Substitutions in a minibinder against an Achromobacter DNA-binding response regulator

Target, the DNA-binding response regulator: MRRKQALRRAPRGVIALNIQKSGAPSAIVYIVDDHAEVSDSLFRLLSSIGIHAETFDSISAFQAATRPAVPSCLILDLQLSDGDGLELQARMRELGDHIPIVVVTGFGDIRQTVKAMKAGAIDFLEKPISEQRLLDSVHRALESDVARRAKEQEFETILERYRSLTAREQQVIEMIASGCLNKEVAEQLGISEVTVKAHRASAYRKMQARSFAQLVQMIMKVNPRVAAQALQSPPSRGDDEAGDGE

Starting minibinder: MELSPYVAQMFFNHVMSGGNREVAREIFEDPEFYEALKRALERNGLRREARELEEERRRFLAAQ

A model of the two together, with the target as the first chain:
Amino acid sequence: MRRKQALRRAPRGVIALNIQKSGAPSAIVYIVDDHAEVSDSLFRLLSSIGIHAETFDSISAFQAATRPAVPSCLILDLQLSDGDGLELQARMRELGDHIPIVVVTGFGDIRQTVKAMKAGAIDFLEKPISEQRLLDSVHRALESDVARRAKEQEFETILERYRSLTAREQQVIEMIASGCLNKEVAEQLGISEVTVKAHRASAYRKMQARSFAQLVQMIMKVNPRVAAQALQSPPSRGDDEAGDGE
Amino acid sequence: MELSPYVAQMFFNHVMSGGNREVAREIFEDPEFYEALKRALERNGLRREARELEEERRRFLAAQ
């Protein structure tokens, strides 16, 4: 049983937010605050500028909710009756939930604000909440989430391509990306240099890499050990040309 | 970590006005957070403020 969401106007200069035919909004601001007056005020303000919001009066209610995969941010009051907002923030990060968080804090609580920012909150709102500050924070948070989701999609695409490589192709390109010469790869894997070049060409094609630099960047994203090795490799290996003059 | 210009200005003002010493410690003794604050000031055209903050940090740490 789905409830129809409020219609939205496009936010100024950032994201065109529309209600889709299925009733799922194009972006969502979640509000967790157990003071109904605060939640209602935030909800009305966001609605007045065309931003879809959903309110929760507890951490438990928020954690039980099913969230659609759309750009989102969380406005989180740090002092809740059923828990500590800082602990929620930490737990979400531990579970891989990277929703941008804007914290709400009481007047003059600078110490709690510092702790929230150090824990990764993207911004804060001091009560009583300024309309301009709310708008600026939400726009920046939603932009951040759009960018994060785009990076995640890019990573998943690279990972899918990487997994389409044969085990041998993976071995070859990881060694090449780490700075190994074709002849060193051939020797270590017990295959000919011609075979190494064939695997290398196939891996380039499957990865859809247009340059060696791009291929290395892709491999570093999916295998951090290659990145660490490339940064710390001894200078004794630098032959990217045919032939070896060692 | 990236701080908004508003957050960076607020922390700068608090520290430079002789505010809460515990807050100053939270900022100055955390290198990652301090560098984020300094970058946010510099990125937003507040290089003088960033230099003033660096000198204040040096004084704060020396007084430990």
């Amino acid at each position: 049983m789905r409830r129809k969401q409020a219609l939205r106007r496009a936010p100024r200069g950032v994201i065109a937010l529309n209600i889709q035919k299925s009733g799922a909004p194009s972006a969502i601001v979640y509000i967790v605050d157990d003071h109904a007056e605060v939640s209602d005020s935030l909800f009305r303000l966001l609605s007045s500028i065309g931003i879809h919001a959903e309110t929760f009066d507890s951490i438990s209610a928020f954690q039980a909710a099913t969230r659609p995969a759309v750009p989102s941010c969380l406005i989180l009051d740090l002092q809740l009756s059923d828990g500590d907002g800082l602990e929620l923030q930490a737990r979400m990060r531990e579970l891989g939930d990277h929703i941008p968080i804007v914290v709400v804090t009481g007047f003059g609580d600078i110490r709690q604000t510092v702790k929230a920012m150090k824990a990764g909150a993207i911004d804060f709102l001091e009560k009583p909440i300024s309309e301009q500050r709310l708008l600026d924070s939400v726009h920046r948070a939603l932009e951040s989430d759009v960018a994060r989701r785009a990076k995640e999609q890019e990573f998943e695409t690279i990972l899918e391509r990487y997994r389409s490589l044969t085990a041998r192709e993976q071995q070859v390109i990881e060694m090449i990306a780490s700075g190994c010469l074709n002849k060193e790869v051939a020797e270590q894997l017990g295959i000919s240099e011609v075979t190494v070049k064939a695997h290398r060409a196939s891996a380039y094609r499957k990865m859809q890499a247009r340059s060696f630099a791009q291929l290395v960047q892709m491999i570093m994203k999916v295998n951090p050990r290659v990145a660490a090795q490339a940064l710390q490799s001894p200078p004794s290996r630098g032959d990217d040309e045919a032939g070896d003059g060692e | 970590m990236e701080l908004s210009p508003y957050v960076a200005q607020m922390f700068f003002n608090h520290v430079m006005s002789g505010g809460n010493r515990e807050v100053a410690r939270e900022i100055f003794e955390d290198p990652e957070f301090y560098e984020a604050l300094k970058r946010a000031l510099e990125r937003n055209g507040l290089r003088r403020e960033a230099r003033e903050l660096e000198e204040e940090r040096r004084r704060f740490l020396a007084a430990q």

The site centred on a helical stretch of the target, where I110, T113, V114 and M117 formed a largely nonpolar patch bordered by the basic R111, K115 and K118. Beside it lay the target's D123 and F124 on a strand, and R133 and R140 on a helix. The 64-residue binder started with Y6, V7, M10, F11 and H14 of helix 1 against the nonpolar surface, while its acidic E22, E26 and D30 met the basic border. Throughout, residues numbered above 100 belong to the target and all others to the binder.

All structures and effects on binding described here were predicted by computation, and none was measured in a laboratory. Each candidate was made from the template, meaning the best design up to that point.

1. E22R scored far below the starting design, which remained the template. In helix 2, E22 had formed a salt bridge with the target's R111, and the arginine put a positive charge beside that same residue. Turning an attraction into a repulsion was the likely cause of the drop.

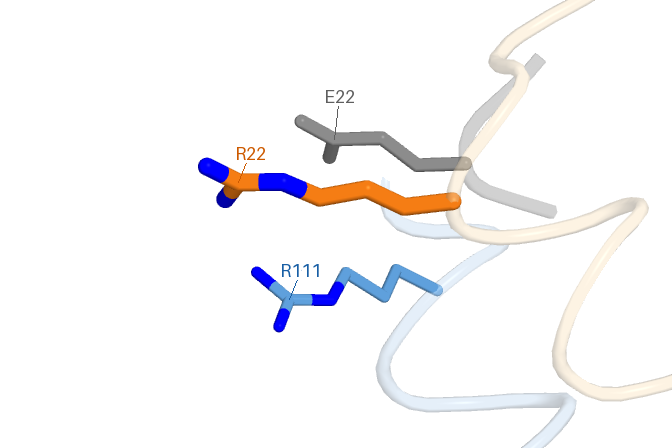
E22R beside the target's R111, with the old side chain in gray, the new one in orange and the target residue in blue. Each close-up shows one of several predicted models, with close polar atoms joined by dashes; the discussion ignores those that don't recur across predictions.

2. S4E, E22F and E26L together gave a much poorer predicted binder and were dropped. S4, in the N-terminal loop, had only grazed the target's D123 and R140, whereas E22 had paired with R111, and E26 with R111 and K118. The candidate could not be placed reliably on the target, so its contacts were unknown. Removing both acids from the basic border may have been costly, as may adding one near D123.

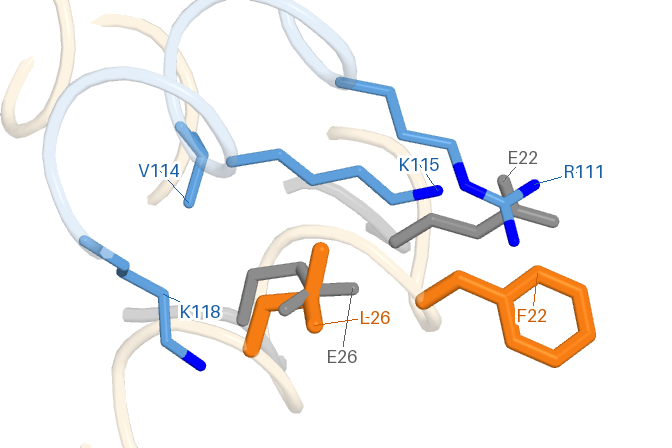
E26L and E22F, with the target's R111, V114, K115 and K118.

3. L3F, H14A and L61F scored below the template and were not kept. F3 rested on the target's M117, which L3 had only brushed, but A14 gave up most of the histidine's contact with I110. Position 61, in helix 4, had no stable contact with either side chain. Elsewhere, the binder's F33 gained contact with V114 and its E22 lost the salt bridge to R111. The losses seemed to outweigh the added packing.

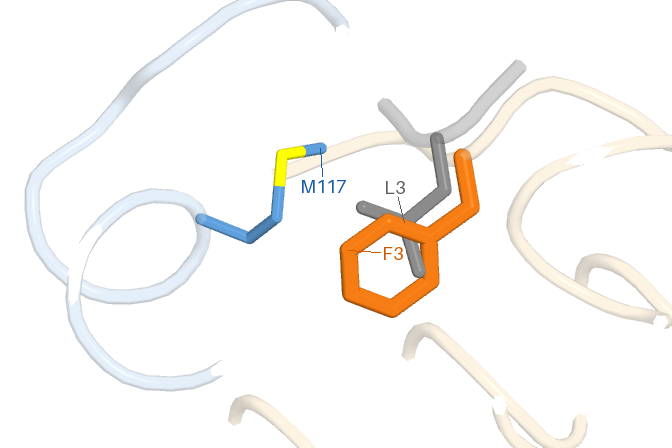
L3F, with the target's M117.

4. L3I, Y6F and F33A were expected to hurt binding severely, and the template stood. L3 had scarcely reached the target's M117, but Y6 had lain against F124 and R133, and F33 of helix 3 against M117 and K118. No dependable arrangement of the new complex emerged. Losing the F33 ring was a plausible cause, although it could not be separated from the two milder substitutions.

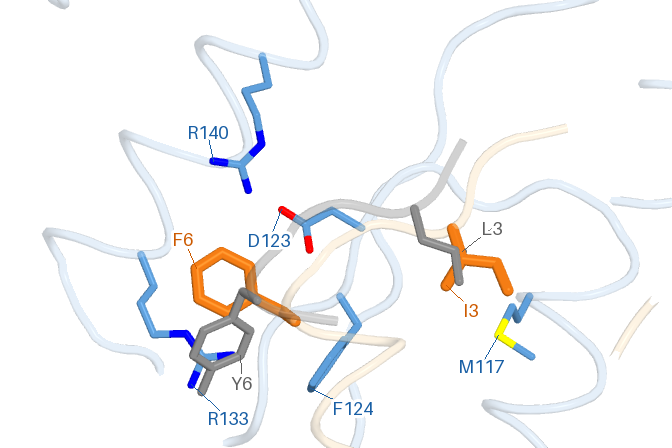
Y6F and L3I, with the target's M117, D123, F124, R133 and R140.

5. Y6H with E26L scored about level with the template and did not replace it. H6 stayed against the target's R133 and hydrogen-bonded to it, but lacked the tyrosine's packing with F124. L26 exchanged salt bridges to R111 and K118 for packing against V114 and K115, while its backbone still bonded to K118. The binder's I27 also met V114. Gains and losses may have cancelled.

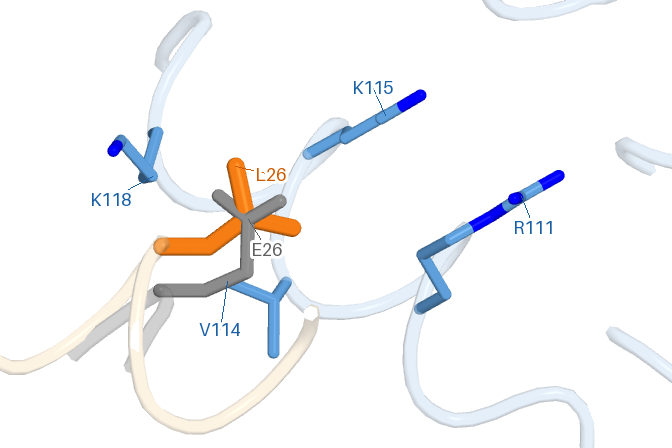
E26L, with the target's R111, V114, K115 and K118.

6. M1V and F11G made a poorer predicted binder and were discarded. F11 had spanned the target's I110, T113, V114 and M117, whereas glycine hardly reached I110. V1 lost the methionine's contact with K118 and only skimmed M117. The binder's I27 and F33 gained contact with V114, but this apparently could not make up for the losses, of which the ring at the centre of the patch was probably the larger.

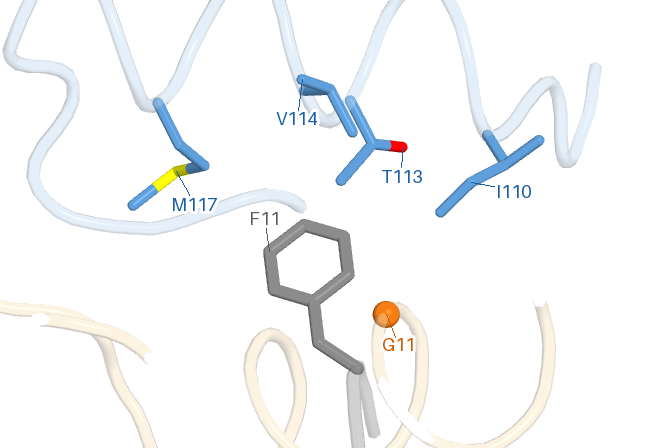
F11G, with the target's I110, T113, V114 and M117.

7. S4P with Y6H scored above the template, and both substitutions were carried forward. P4 settled against the target's D123, which serine had only grazed. H6 lay along R133 and hydrogen-bonded to D123, R133 and the backbone of F124. Contact with M117 passed from the binder's V7 to its L3. Histidine can both donate and accept hydrogen bonds, which may have suited this mixed-charge edge, and proline may have stiffened the loop before helix 1.

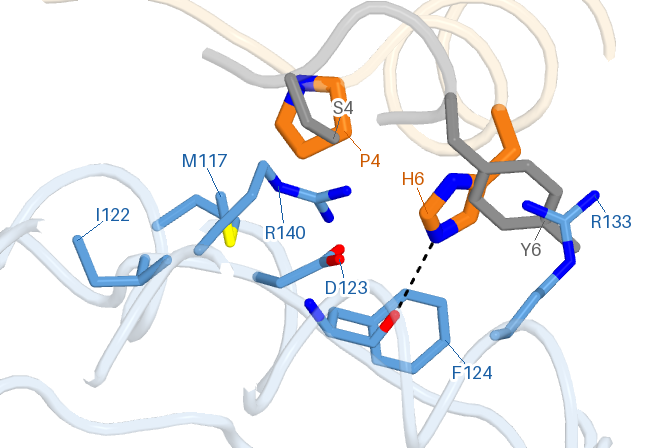
Y6H and S4P, with target residues including D123, F124, R133 and R140.

8. F11Q, E26R and D30L fell far below the new template and were rejected. The binder sat differently on the target. Q11 touched I110 and hydrogen-bonded to T113 and the backbones of G108 and I110, but lacked the ring's contacts with V114 and M117. R26 made no lasting contact and L30 only brushed R111, so the bonds from both positions to K118 were gone. A polar residue in the patch and a more positive face toward the basic border could each have contributed.

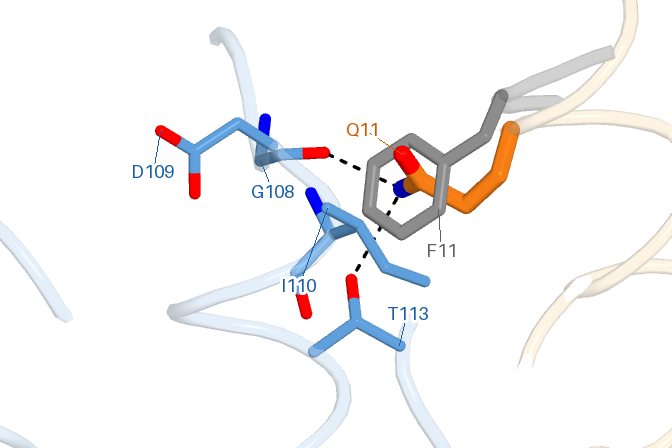
F11Q, with the old binder laid onto the new pose and the target's G108, D109, I110 and T113 drawn.

9. H6K was expected to hurt binding greatly, so H6 stayed. Lysine still lay against the target's R133 but made none of the histidine's hydrogen bonds to D123, R133 or the F124 backbone. It formed no salt bridge with D123 either. A flexible, positively charged side chain that cannot accept a hydrogen bond appeared to be a poor neighbour for R133.

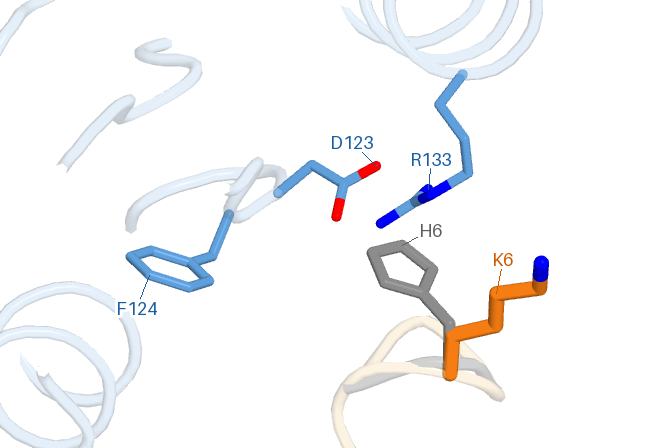
H6K, with the target's D123, F124 and R133.

10. M1Q and H14M scored below the template, which was retained. Q1 traded contact with the target's K118 for a hydrogen bond to the M117 backbone, and M14 touched I110 as the histidine had. The binder's V7 regained M117 and its E26 paired with R111, but L3 left M117 and F11 left I110. These mixed shifts offered no clear explanation.

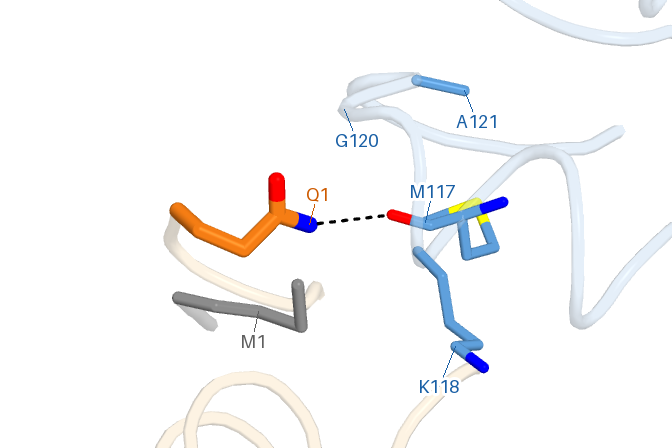
M1Q, with the target's M117, K118, G120 and A121.

11. H6Y with H14A yielded a poorer predicted binder, and neither was adopted. Tyrosine preserved the hydrogen bonds to the target's D123 and R133 but missed the one to the F124 backbone. A14 still touched I110, though with a much smaller side chain. Either difference could have mattered.

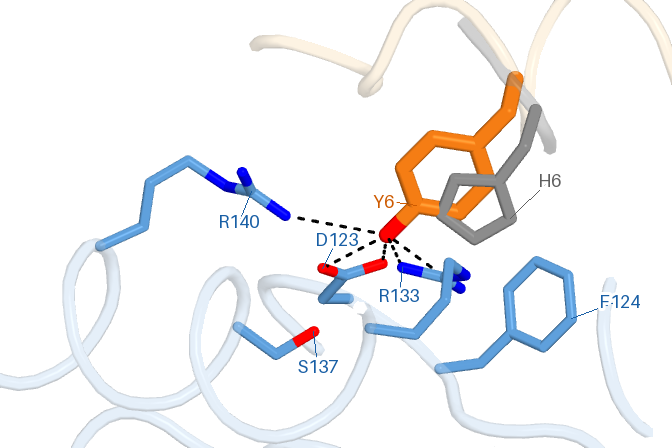
H6Y, with the target's D123, F124, R133, S137 and R140.

12. E26Y scored far below the template and was set aside. In this template, E26 engaged the target through a hydrogen bond from its own backbone to K118. Y26 kept that bond and added packing against V114 and K115, so the contacts did not explain the result. The ring may have been too bulky for the position.

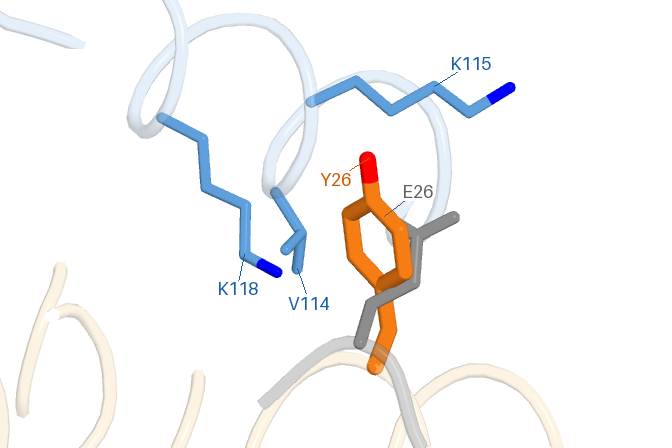
E26Y, with the target's V114, K115 and K118.

13. F11Y was expected to help binding and entered the template. The ring stayed against the target's I110 and V114 and now met F124 in place of M117. Y11 also hydrogen-bonded to T113 and to the backbones of T113 and V114, and the binder's F33 gained contact with V114. Tyrosine probably fitted because it kept an aromatic ring on the nonpolar patch while offering a hydroxyl to the polar groups there.

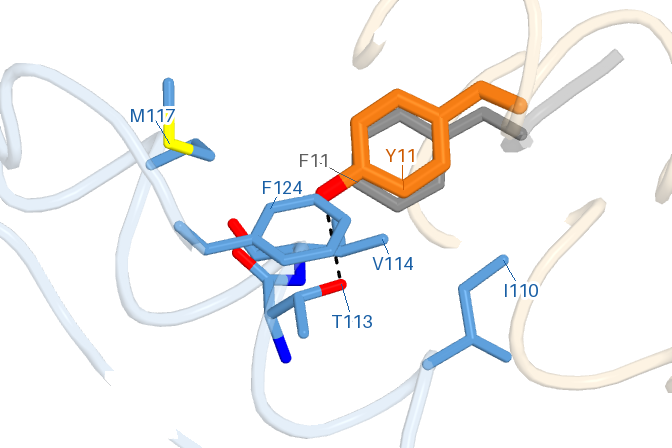
F11Y, with the target's I110, T113, V114, M117 and F124.

14. M10T, E26L and E35Q produced a better predicted binder, which became the template. T10 kept contact with the target's F124 but gave up I110 and E126. L26 lost a salt bridge to K118, retained its backbone hydrogen bond to that residue and nestled against V114 and K115. Position 35, in helix 3, had no stable contact before or after. The binder's P4, Y11 and I27 gained R140, M117 and V114 respectively, while L3 lost M117. Fuller nonpolar coverage around V114 may have helped, but E26L had also been in the level-scoring candidate 5, and no single substitution could be credited.

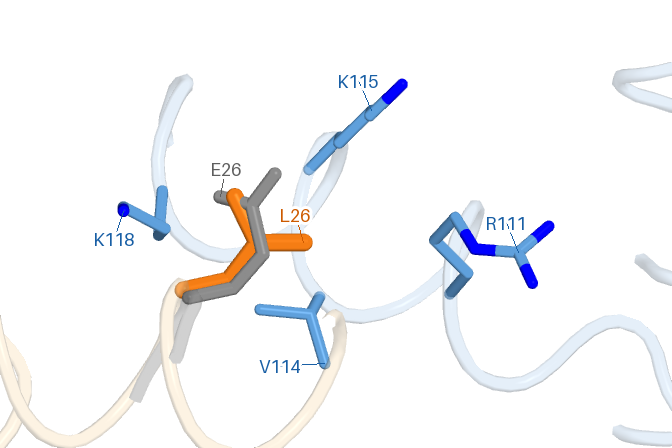
E26L, with the target's R111, V114, K115 and K118.

15. V7I with L26F scored far below the template and was not carried forward. V7 had rested against the target's F124, and L26 against V114 and K115. The candidate's placement was too uncertain for new contacts to be read. Both substitutions added bulk at the interface, so crowding was a reasonable guess, and one consistent with E26Y.

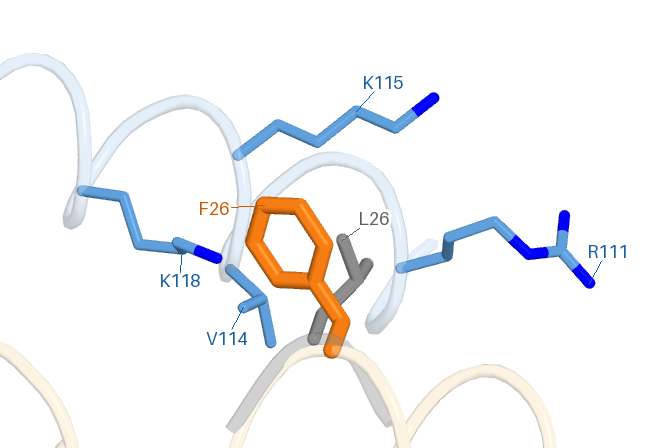
L26F, with the candidate laid onto the earlier design's pose and the target's R111, V114, K115 and K118 drawn.

The best design was candidate 14, which carried S4P, Y6H, M10T, F11Y, E26L and E35Q. It scored far above the starting design, and its interface was predicted with confidence.

Final minibinder: MELPPHVAQTYFNHVMSGGNREVARLIFEDPEFYQALKRALERNGLRREARELEEERRRFLAAQ

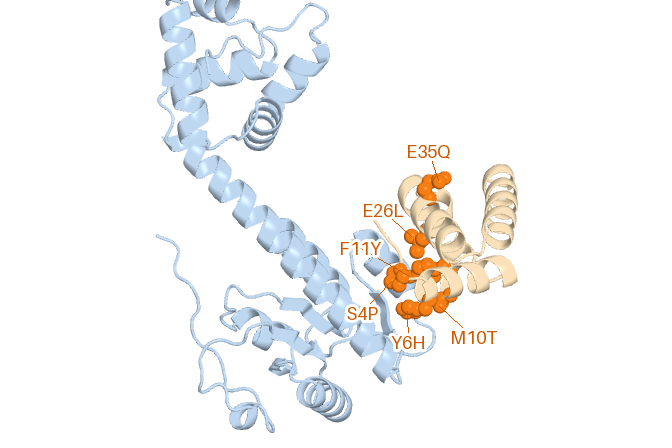
The whole final complex, with the target in pale blue, the binder in pale orange and the side chains that differ from the start as orange spheres.

Against this target, the predictions favored an aromatic residue at binder position 11, with tyrosine the best of those tried, covering I110, V114, M117 and F124 and hydrogen-bonding at T113. At the D123 and R133 edge they favored a hydrogen-bonding histidine at position 6, in company with proline at 4. The best design also set compact V7 and T10 against F124, H14 against I110, and nonpolar L26, I27 and F33 around V114. It kept acids facing the basic border, E22 by R111 and D30 by K118, with M1 also touching K118.

The clearest things to avoid, each tested alone, were arginine at binder position 22, lysine at 6 and tyrosine at 26. On the weaker evidence of combined substitutions, the predictions also disfavored removing the ring at 11 or 33, replacing M1, H14 or D30, and enlarging V7 or L26.